# Editing a minibinder against an Immunity protein 30 domain-containing protein

The site on this bacterial Immunity protein 30 domain-containing protein posed a problem of mixed chemistry. Its largely helical surface set acidic and basic side chains among amides, histidines and aromatic rings, so a binder had to cover nonpolar surface while satisfying the polar groups beside it. All structures and binding effects described here were computed, not measured.

Target sequence: MDKNNHIQQLINSRKLSTNEEYELFEGALQALHMSISIDDIADICKAFCDDTKDDEVMFGIIHLIEQLQGEEYLKTIAICTPDMKDAHDWAMTLNKRIINSQKYFEKYIEIIGELEKDYKEKILKLLVDVKNDNPKRFGNKIDMLIERTE

Starting binder, 73 residues: MSLEEKLEELFKRYIKAKDYDADDYDELLEELVAFVRENKDKFGEKEKEIIKDYMFYYPSQDLIEELKKVFAE

The two are predicted to dock like this:
């Protein structure tokens, strides 16, 4: 219950357009560092917002959920990020951070390859958007990932 | 610049470069790791607390693995 209240507080303050929203958002992040699990990530991702007034503060959500590193985190990101409709730029950012990780990129390819067809198609479509956003940086890695997972 | 101040500077630069996918992201990771390697024998409680706090609030698997190697040396 306290955890759900803090997640809702993040969502309600995500525009970060006032000092009150800033304080509510930062306070919820602080409280959640002690209590989240993998099952919370999908709900926490609702707090991402492309229209936020403060990208630097919104990175706090990424730092929070990245405390849950591992294979379950990677699978959750692959499933959740294609559905982030009002936070498409943040969905791409979460995936870029995985692609840039020397440790996790190979595991992410394996995880995506094992997804059910509908989930796989959604994440591959999002990864094409990542490639098109910066082809020099991500093109070769994403082309290889698509080849190995189709 | 003290060890404490330099360590915080390097962490802040690395985290921001990682967050914004800056071109110098890999160089900043290497710079932070090298600084820790070169100075770890001089670290007191302040520097150890800085590392602990940044790794707790800004986790990075790549950095965790590099720092594990440094402290095992």
């Amino acid at each position: 219950m306290d955890k759900n209240n803090h997640i809702q507080q993040l969502i309600n303050s995500r525009k970060l357009s006032t000092n009150e929203e800033y304080e509510l958002f930062e306070g919820a992040l602080q409280a959640l560092h002690m209590s989240i699990s993998i099952d919370d990530i999908a709900d926490i991702c609702k707090a991402f917002c492309d229209d936020t007034k403060d990208d630097e503060v919104m990175f706090g959500i990424i730092h929070l959920i990245e405390q849950l590193q591992g294979e379950e985190y990677l699978k959750t990101i692959a499933i959740c990020t294609p559905d982030m409709k009002d936070a498409h730029d943040w969905a791409m950012t979460l995936n870029k951070r995985i692609i840039n990780s020397q440790k996790y990129f190979e595991k992410y390819i394996e995880i995506i390859g094992e997804l059910e067809k509908d989930y796989k198609e959604k994440i591959l479509k999002l990864l094409v958007d990542v490639k098109n956003d910066n082809p020099k940086r991500f093109g070769n890695k994403i082309d290889m990932l698509i080849e190995r997972t189709e | 610049m003290s060890l404490e101040e330099k360590l915080e500077e390097l962490f802040k630069r690395y985290i921001k470069a990682k967050d914004y996918d800056a071109d110098d992201y890999d160089e900043l990771l290497e710079e932070l790791v090298a600084f820790v390697r070169e100075n770890k024998d001089k670290f007191g409680e302040k520097e150890k607390e800085i590392i602990k706090d940044y790794m707790f609030y800004y986790p990075s698997q790549d950095l965790i693995e590099e720092l594990k190697k440094v402290f095992a040396e």

Each variant was made from the best design so far, called the parent, and compared with it. Edited positions always belong to the binder.

## I15->L, K18->L, Y25->D, E65->M

In helix 1, I15 grazed target H63, and the K18 backbone hydrogen-bonded to target R97 despite their like charges. Y25 in helix 2 brushed target N100 and R137, while E65 in helix 4 formed a salt bridge with target K103.

This variant was predicted to bind much more loosely. It could not be placed reliably on the target, so its contacts offered no explanation, and the parent stayed.

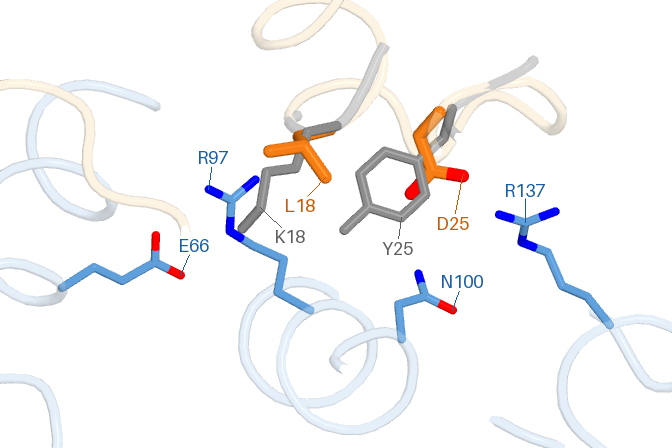
K18->L and Y25->D are laid onto the parent's pose near target E66, R97, N100 and R137, with old side chains gray, new ones orange and target residues blue. Here and below, any dashes link polar atoms that lie close in one sampled model; a bond that most other predictions lack is treated as absent in the text.

## D53->Y

D53, in helix 3, had no lasting contact with the target.

The edit likely left complex formation about unaffected in the model. The tyrosine found no partner either, suggesting that this position lay outside the interface. Binder K18 no longer sat close to the charge of target R97, but the variant was not adopted.

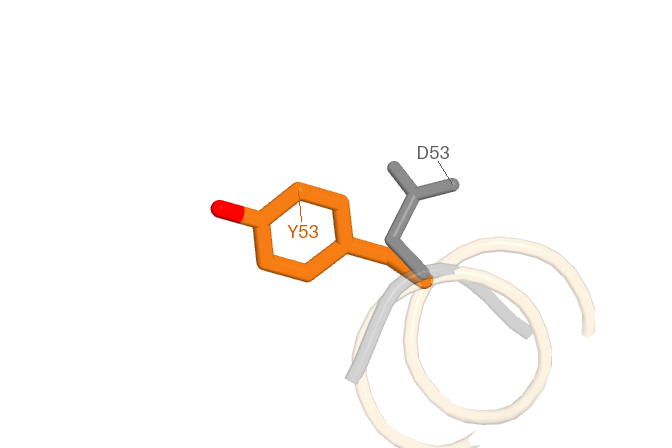
D53->Y is shown, with no target residue near enough to draw.

## I15->V, Y20->F, D21->E, P59->E

I15 grazed target H63, and Y20 in helix 1 rested against target F59. The loop residue D21 hydrogen-bonded to target N100 and paired with R137. P59, in another loop, lay against target E66 and Q67.

These edits pushed predicted binding sharply downward, left no dependable pose and were dropped. Lengthening the acid at 21 or placing a new acid beside target E66 could each have hurt.

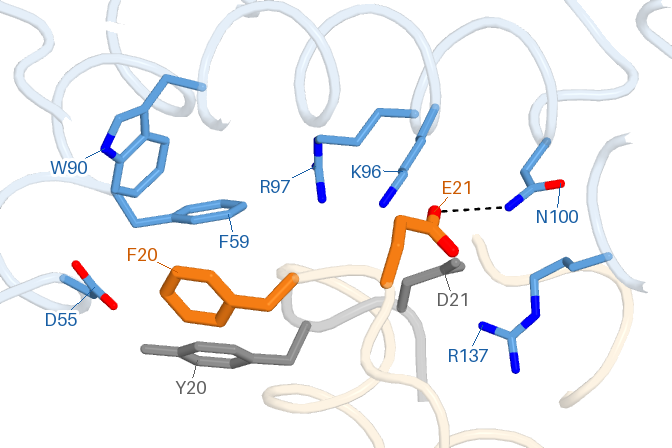
D21->E and Y20->F appear with target F59, K96, R97, N100 and R137.

## K18->D, Y25->I

K18 met target R97 through its backbone, and Y25 lay at the edge of target N100 and R137.

With this pair, binding was expected to fall far below the parent's, and no trustworthy pose emerged. An acid near R97 might have seemed helpful, but target E66 was also nearby and may have repelled it. Neither edit was kept.

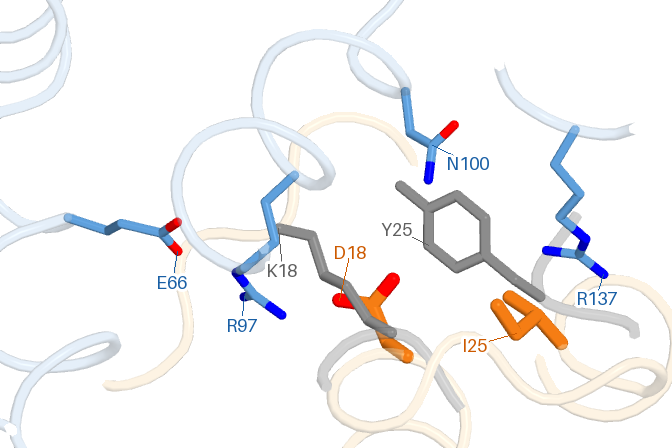
K18->D and Y25->I appear with target E66, R97, N100 and R137.

## D19->Y, Y20->Q, Y25->F, Y57->L

D19 in helix 1 formed a salt bridge with target R97, hydrogen-bonded to H63 and, like binder Y20, touched target F59. Y25 brushed target N100 and R137, and Y57 in helix 3 leaned on target H33.

Predicted binding was greatly reduced, the pose was uncertain, and the parent stayed. Losing the carboxylate at 19 was a plausible cause, though rings were also lost at 20 and 57.

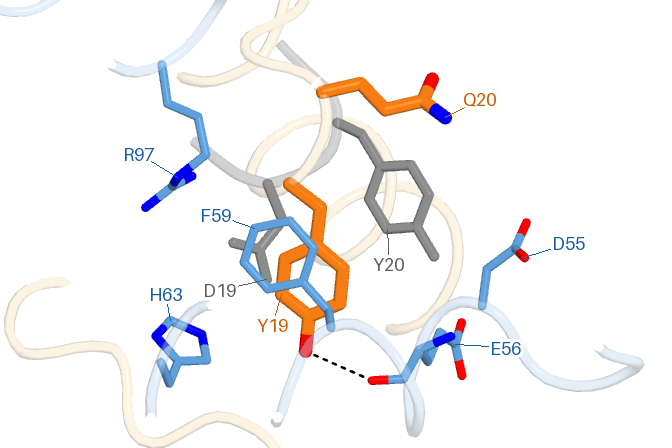
D19->Y and Y20->Q appear with target D55, E56, F59, H63 and R97.

## D21->T

D21 linked target N100 and R137 through a hydrogen bond and a salt bridge.

Edited this way, the binder was predicted to bind far less strongly, with no reliable pose, and the parent stayed. Threonine can hydrogen-bond but has no charge to offer arginine. Since this edit came alone, it pointed to D21 as an anchor.

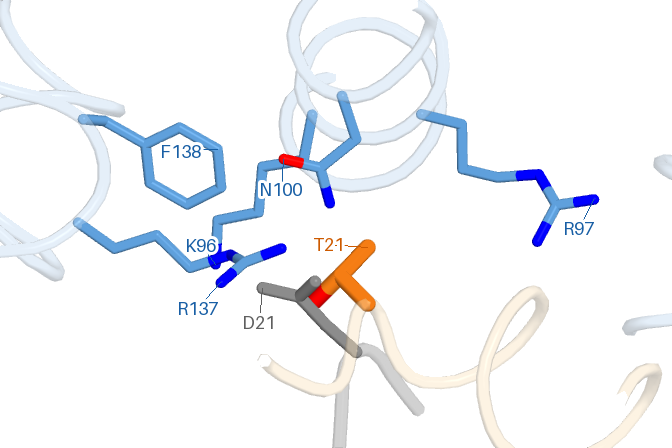
D21->T appears with target K96, R97, N100, R137 and F138.

## K18->R, D19->R, Y25->F, P59->I

K18 and D19 both engaged target R97, with D19 also meeting target F59 and H63. Y25 brushed target N100 and R137, and P59 lay against target E66 and Q67.

The modelled binding was much looser, with no settled pose, and the edits were discarded. Reversing the charge at 19 probably turned attraction to R97 into repulsion, although that edit was not isolated.

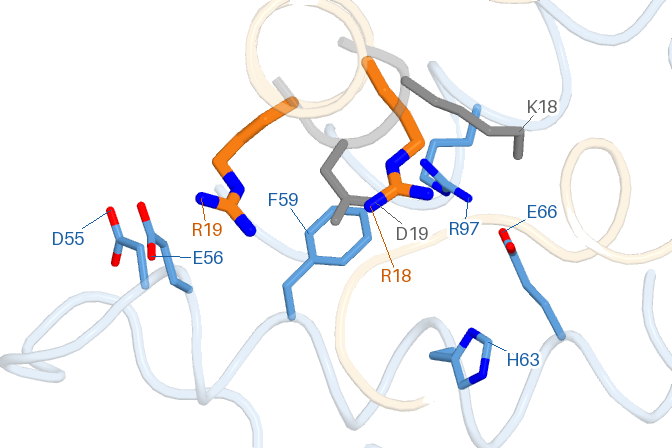
D19->R and K18->R appear with target F59, H63, E66 and R97.

## F56->E

F56 in helix 3 rested its ring against target H33 and M34, while its backbone hydrogen-bonded to target Q67.

The edit was predicted to favor complex formation, and this variant became the parent. The glutamate stayed against H33 and hydrogen-bonded to it, apparently a better match for histidine than nonpolar contact alone. The gain came even though binder D62 lost its hydrogen bond to target S101 and binder E65 packed less against target K103.

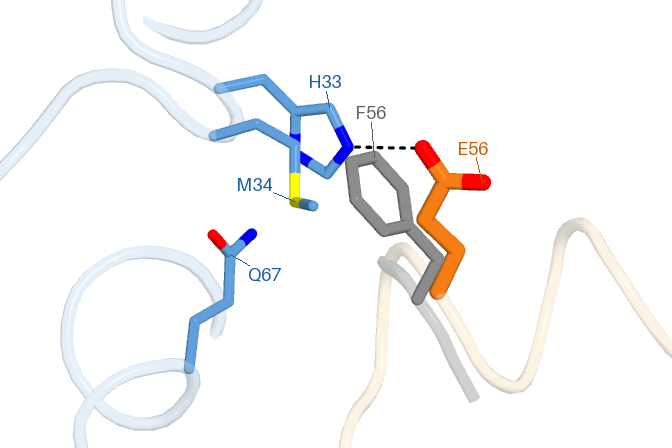
F56->E appears with target H33, M34 and Q67.

## E56->R, Y57->F

Binder E56 hydrogen-bonded to target H33. In this parent, Y57 leaned on H33 and also hydrogen-bonded to target Q30.

The pair pushed predicted binding downward and was not kept. R56 only skimmed target H33, M34 and Q67, while F57 retained its H33 contact but had no hydroxyl for Q30. The lost hydrogen bonds probably outweighed packing gained by binder D21 and E65.

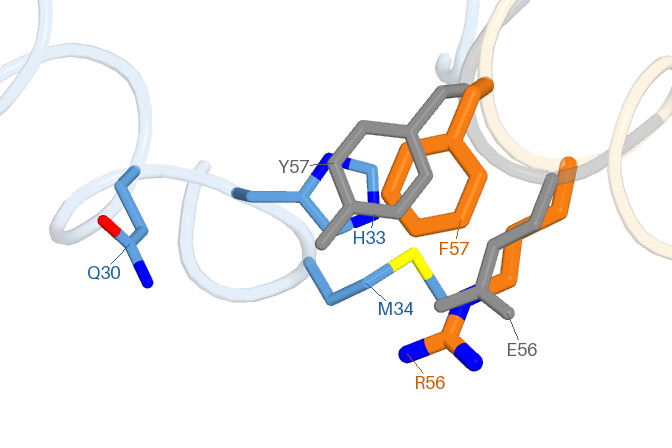
Y57->F and E56->R appear with target Q30, H33 and M34.

## Y57->K

Y57 offered its ring to target H33 and a hydrogen bond to target Q30.

With lysine there, binding was expected to decrease, and the parent stayed. K57 made only glancing contact with target H33, H63 and Q67. Binder E56 also lost its H33 hydrogen bond, though its backbone gained one to Q67. The ring may therefore have both covered the histidine and helped position its neighbor.

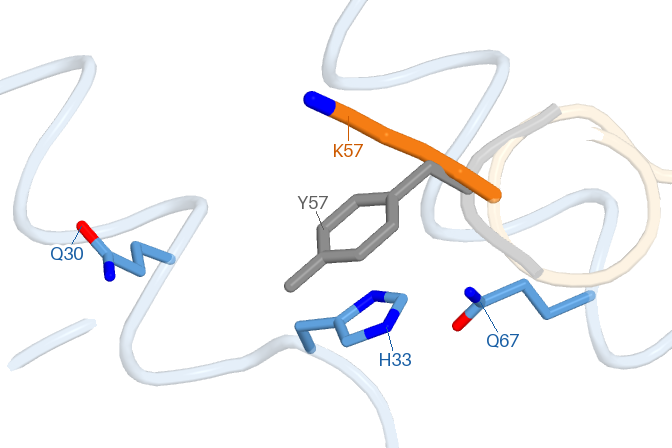
Y57->K appears with target Q30, H33 and Q67.

## K18->R, Y25->M

In this parent, K18 only grazed target R97, and Y25 only brushed target N100 and R137.

Predicted binding improved, and the variant became the parent. R18 formed a salt bridge with target E66, lay along R97 despite the like charge and hydrogen-bonded to it through the backbone. M25 settled against N100. Binder D21 gained packing with target R137 and F138, and binder D62 regained its hydrogen bond to target S101.

Arginine's reach and methionine's flexibility may both have helped, but their shares could not be separated. The earlier loss involving K18->R had probably come from its companion edits.

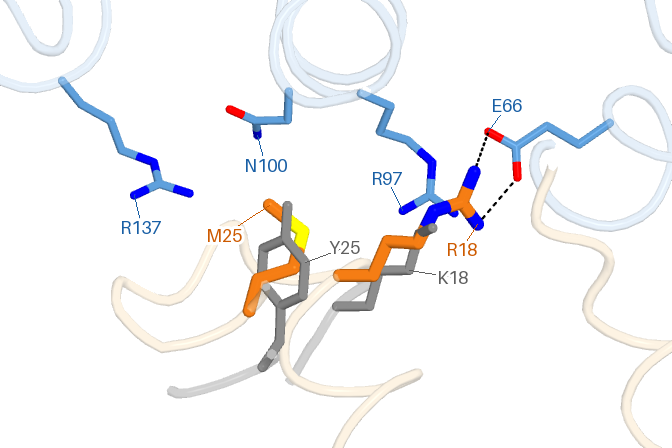
K18->R and Y25->M appear with target E66, R97, N100 and R137.

## D19->Q, D21->S, D23->E, E65->D

D19 paired with target R97, while the loop residues D21 and D23 both paired with target R137. E65 lay against target K103.

This variant was predicted to bind far less strongly, had no dependable pose and was dropped. Glutamine and serine kept polarity but removed charge opposite the arginines, a likely cost given D21->T.

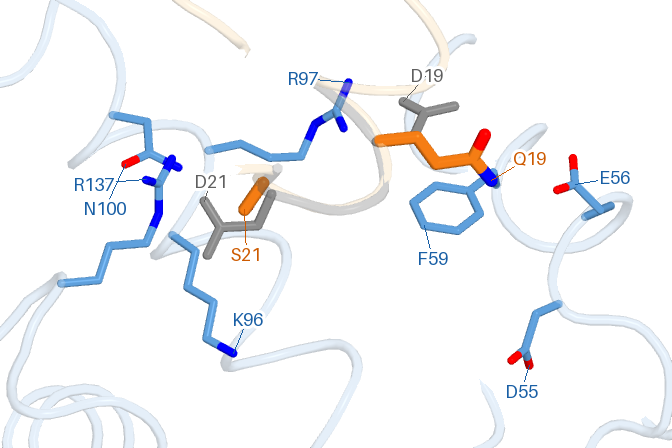
D21->S and D19->Q are laid onto the parent's pose near target F59, R97, N100 and R137.

## R18->Y, Y20->L, E56->L, Y57->A

R18 spanned target E66 and R97, and Y20 rested on target F59. Binder E56 hydrogen-bonded to target H33 and Q67, beside the contact between Y57 and H33.

Modelled binding was much looser, no reliable placement was found, and the parent stayed. Side chains serving both the H33 and R97 patches had gone, so no single cause stood out.

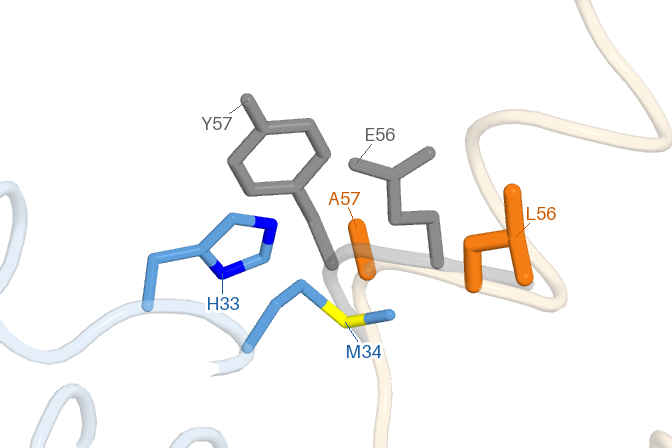
E56->L and Y57->A are laid onto the parent's pose near target H33 and M34.

## R18->N, I51->L, E56->F, Q61->E

R18 paired with target E66, and binder E56 hydrogen-bonded to target H33. I51 in helix 3 had no steady partner, while Q61 in helix 4 lay against target K103 and Y104.

The set was predicted to disfavor complex formation strongly and was not kept. N18 retained only the backbone bond to target R97, F56 returned to packing against target H33 and M34, and L51 remained without a partner. E61 gained a salt bridge with K103 and contact with target Q69, apparently too little to offset the lost bonds to E66 and H33.

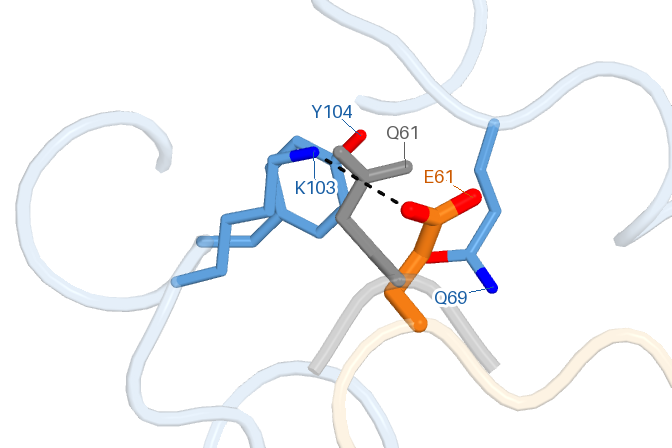
Q61->E appears with target Q69, K103 and Y104.

## R18->A, Y20->F, E56->D, Q61->R

R18 engaged target E66 and R97, and Y20 touched target F59. Binder E56 reached target H33, and Q61 met target K103 and Y104.

These edits pushed predicted binding far downward, left the pose unresolved and were discarded. Alanine could not pair with E66, aspartate may have fallen short of H33, and arginine may have been repelled by K103.

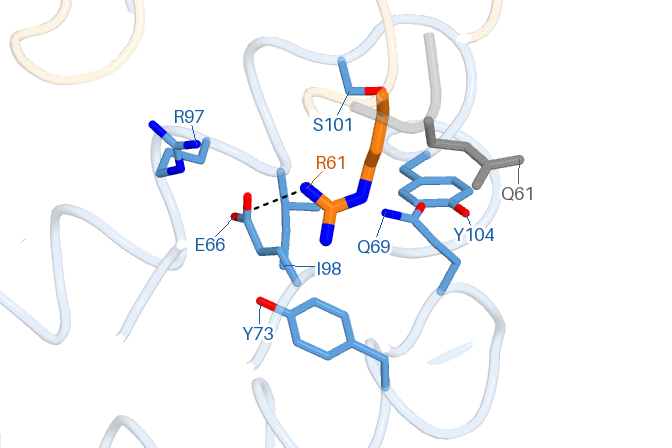
Q61->R appears with target E66, Q69, R97, S101 and Y104.

## Y20->W, D21->G, D23->W, E56->Y

Y20 touched target F59, D21 and D23 paired with target R137, and binder E56 hydrogen-bonded to target H33.

Binding was expected to drop steeply, no credible pose was found, and the parent stayed. Removing both acids facing R137 was a likely cause, and the bulky rings may have added crowding.

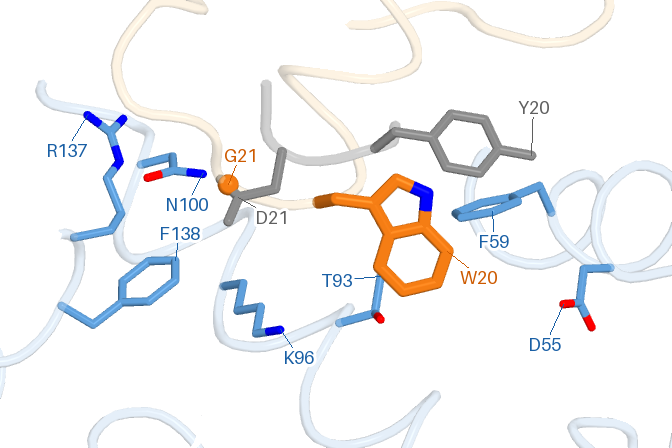
D21->G and Y20->W appear with target F59, K96, N100, R137 and F138.

## F11->L, D26->F, K42->S, E66->L

F11 in helix 1 and D26 and K42 in helix 2 had no steady target contacts. Binder E66, in helix 4, grazed target K103.

Predicted binding improved, and all four edits were carried forward. Only F26 made steady contact, lying against target N100, as binder M25 did. Binder D21 exchanged packing against target R137 for a backbone hydrogen bond to it. Extra cover for N100 was a plausible benefit, but the other edits could have contributed through the fold.

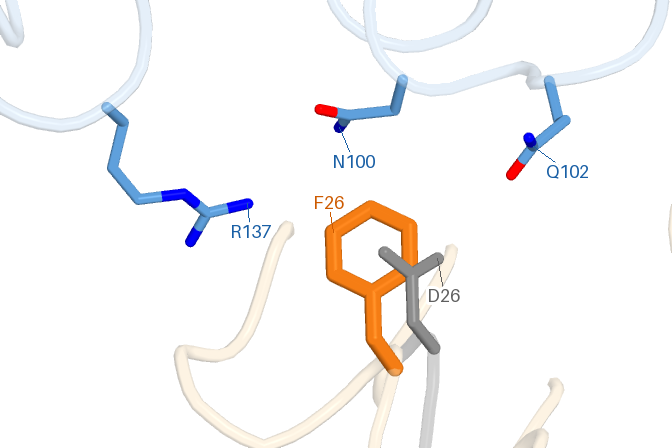
D26->F appears with target N100, Q102 and R137.

## What this target wants from a binder

The best design combined F11->L, K18->R, Y25->M, D26->F, K42->S, F56->E and E66->L. It was predicted to bind far better than the start, with a confidently modelled interface.

Final binder: MSLEEKLEELLKRYIKARDYDADDMFELLEELVAFVRENKDSFGEKEKEIIKDYMEYYPSQDLIELLKKVFAE

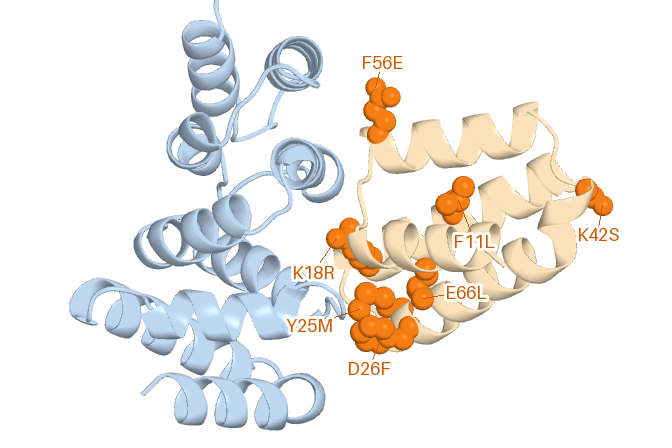
The whole final complex shows the target in pale blue and the binder in pale orange, with side chains that differ from the start as orange spheres.

The predictions favored aspartates opposite the target's arginines: binder D19 at R97, and binder D21 and D23 at R137. D21, which also bonded to target N100, had the most direct support. Nearby, they favored arginine at 18 to reach target E66, and methionine and phenylalanine at 25 and 26 against target N100, although those edits succeeded only in combinations.

At target H33, they favored a hydrogen-bonding glutamate at 56 beside tyrosine at 57. Binder Y20 and Y58 supplied rings against target F59 and H63, respectively, and binder P59 lay against target E66 and Q67. Binder Q61, D62 and E65 offered polar partners to the target stretch from S101 to Y104. None of these supporting positions was edited alone.

The predictions argued against removing the acids at 19 and 21, placing positive charge at 56 or 57, and giving up the polar contacts at 18 and 56 for a salt bridge elsewhere.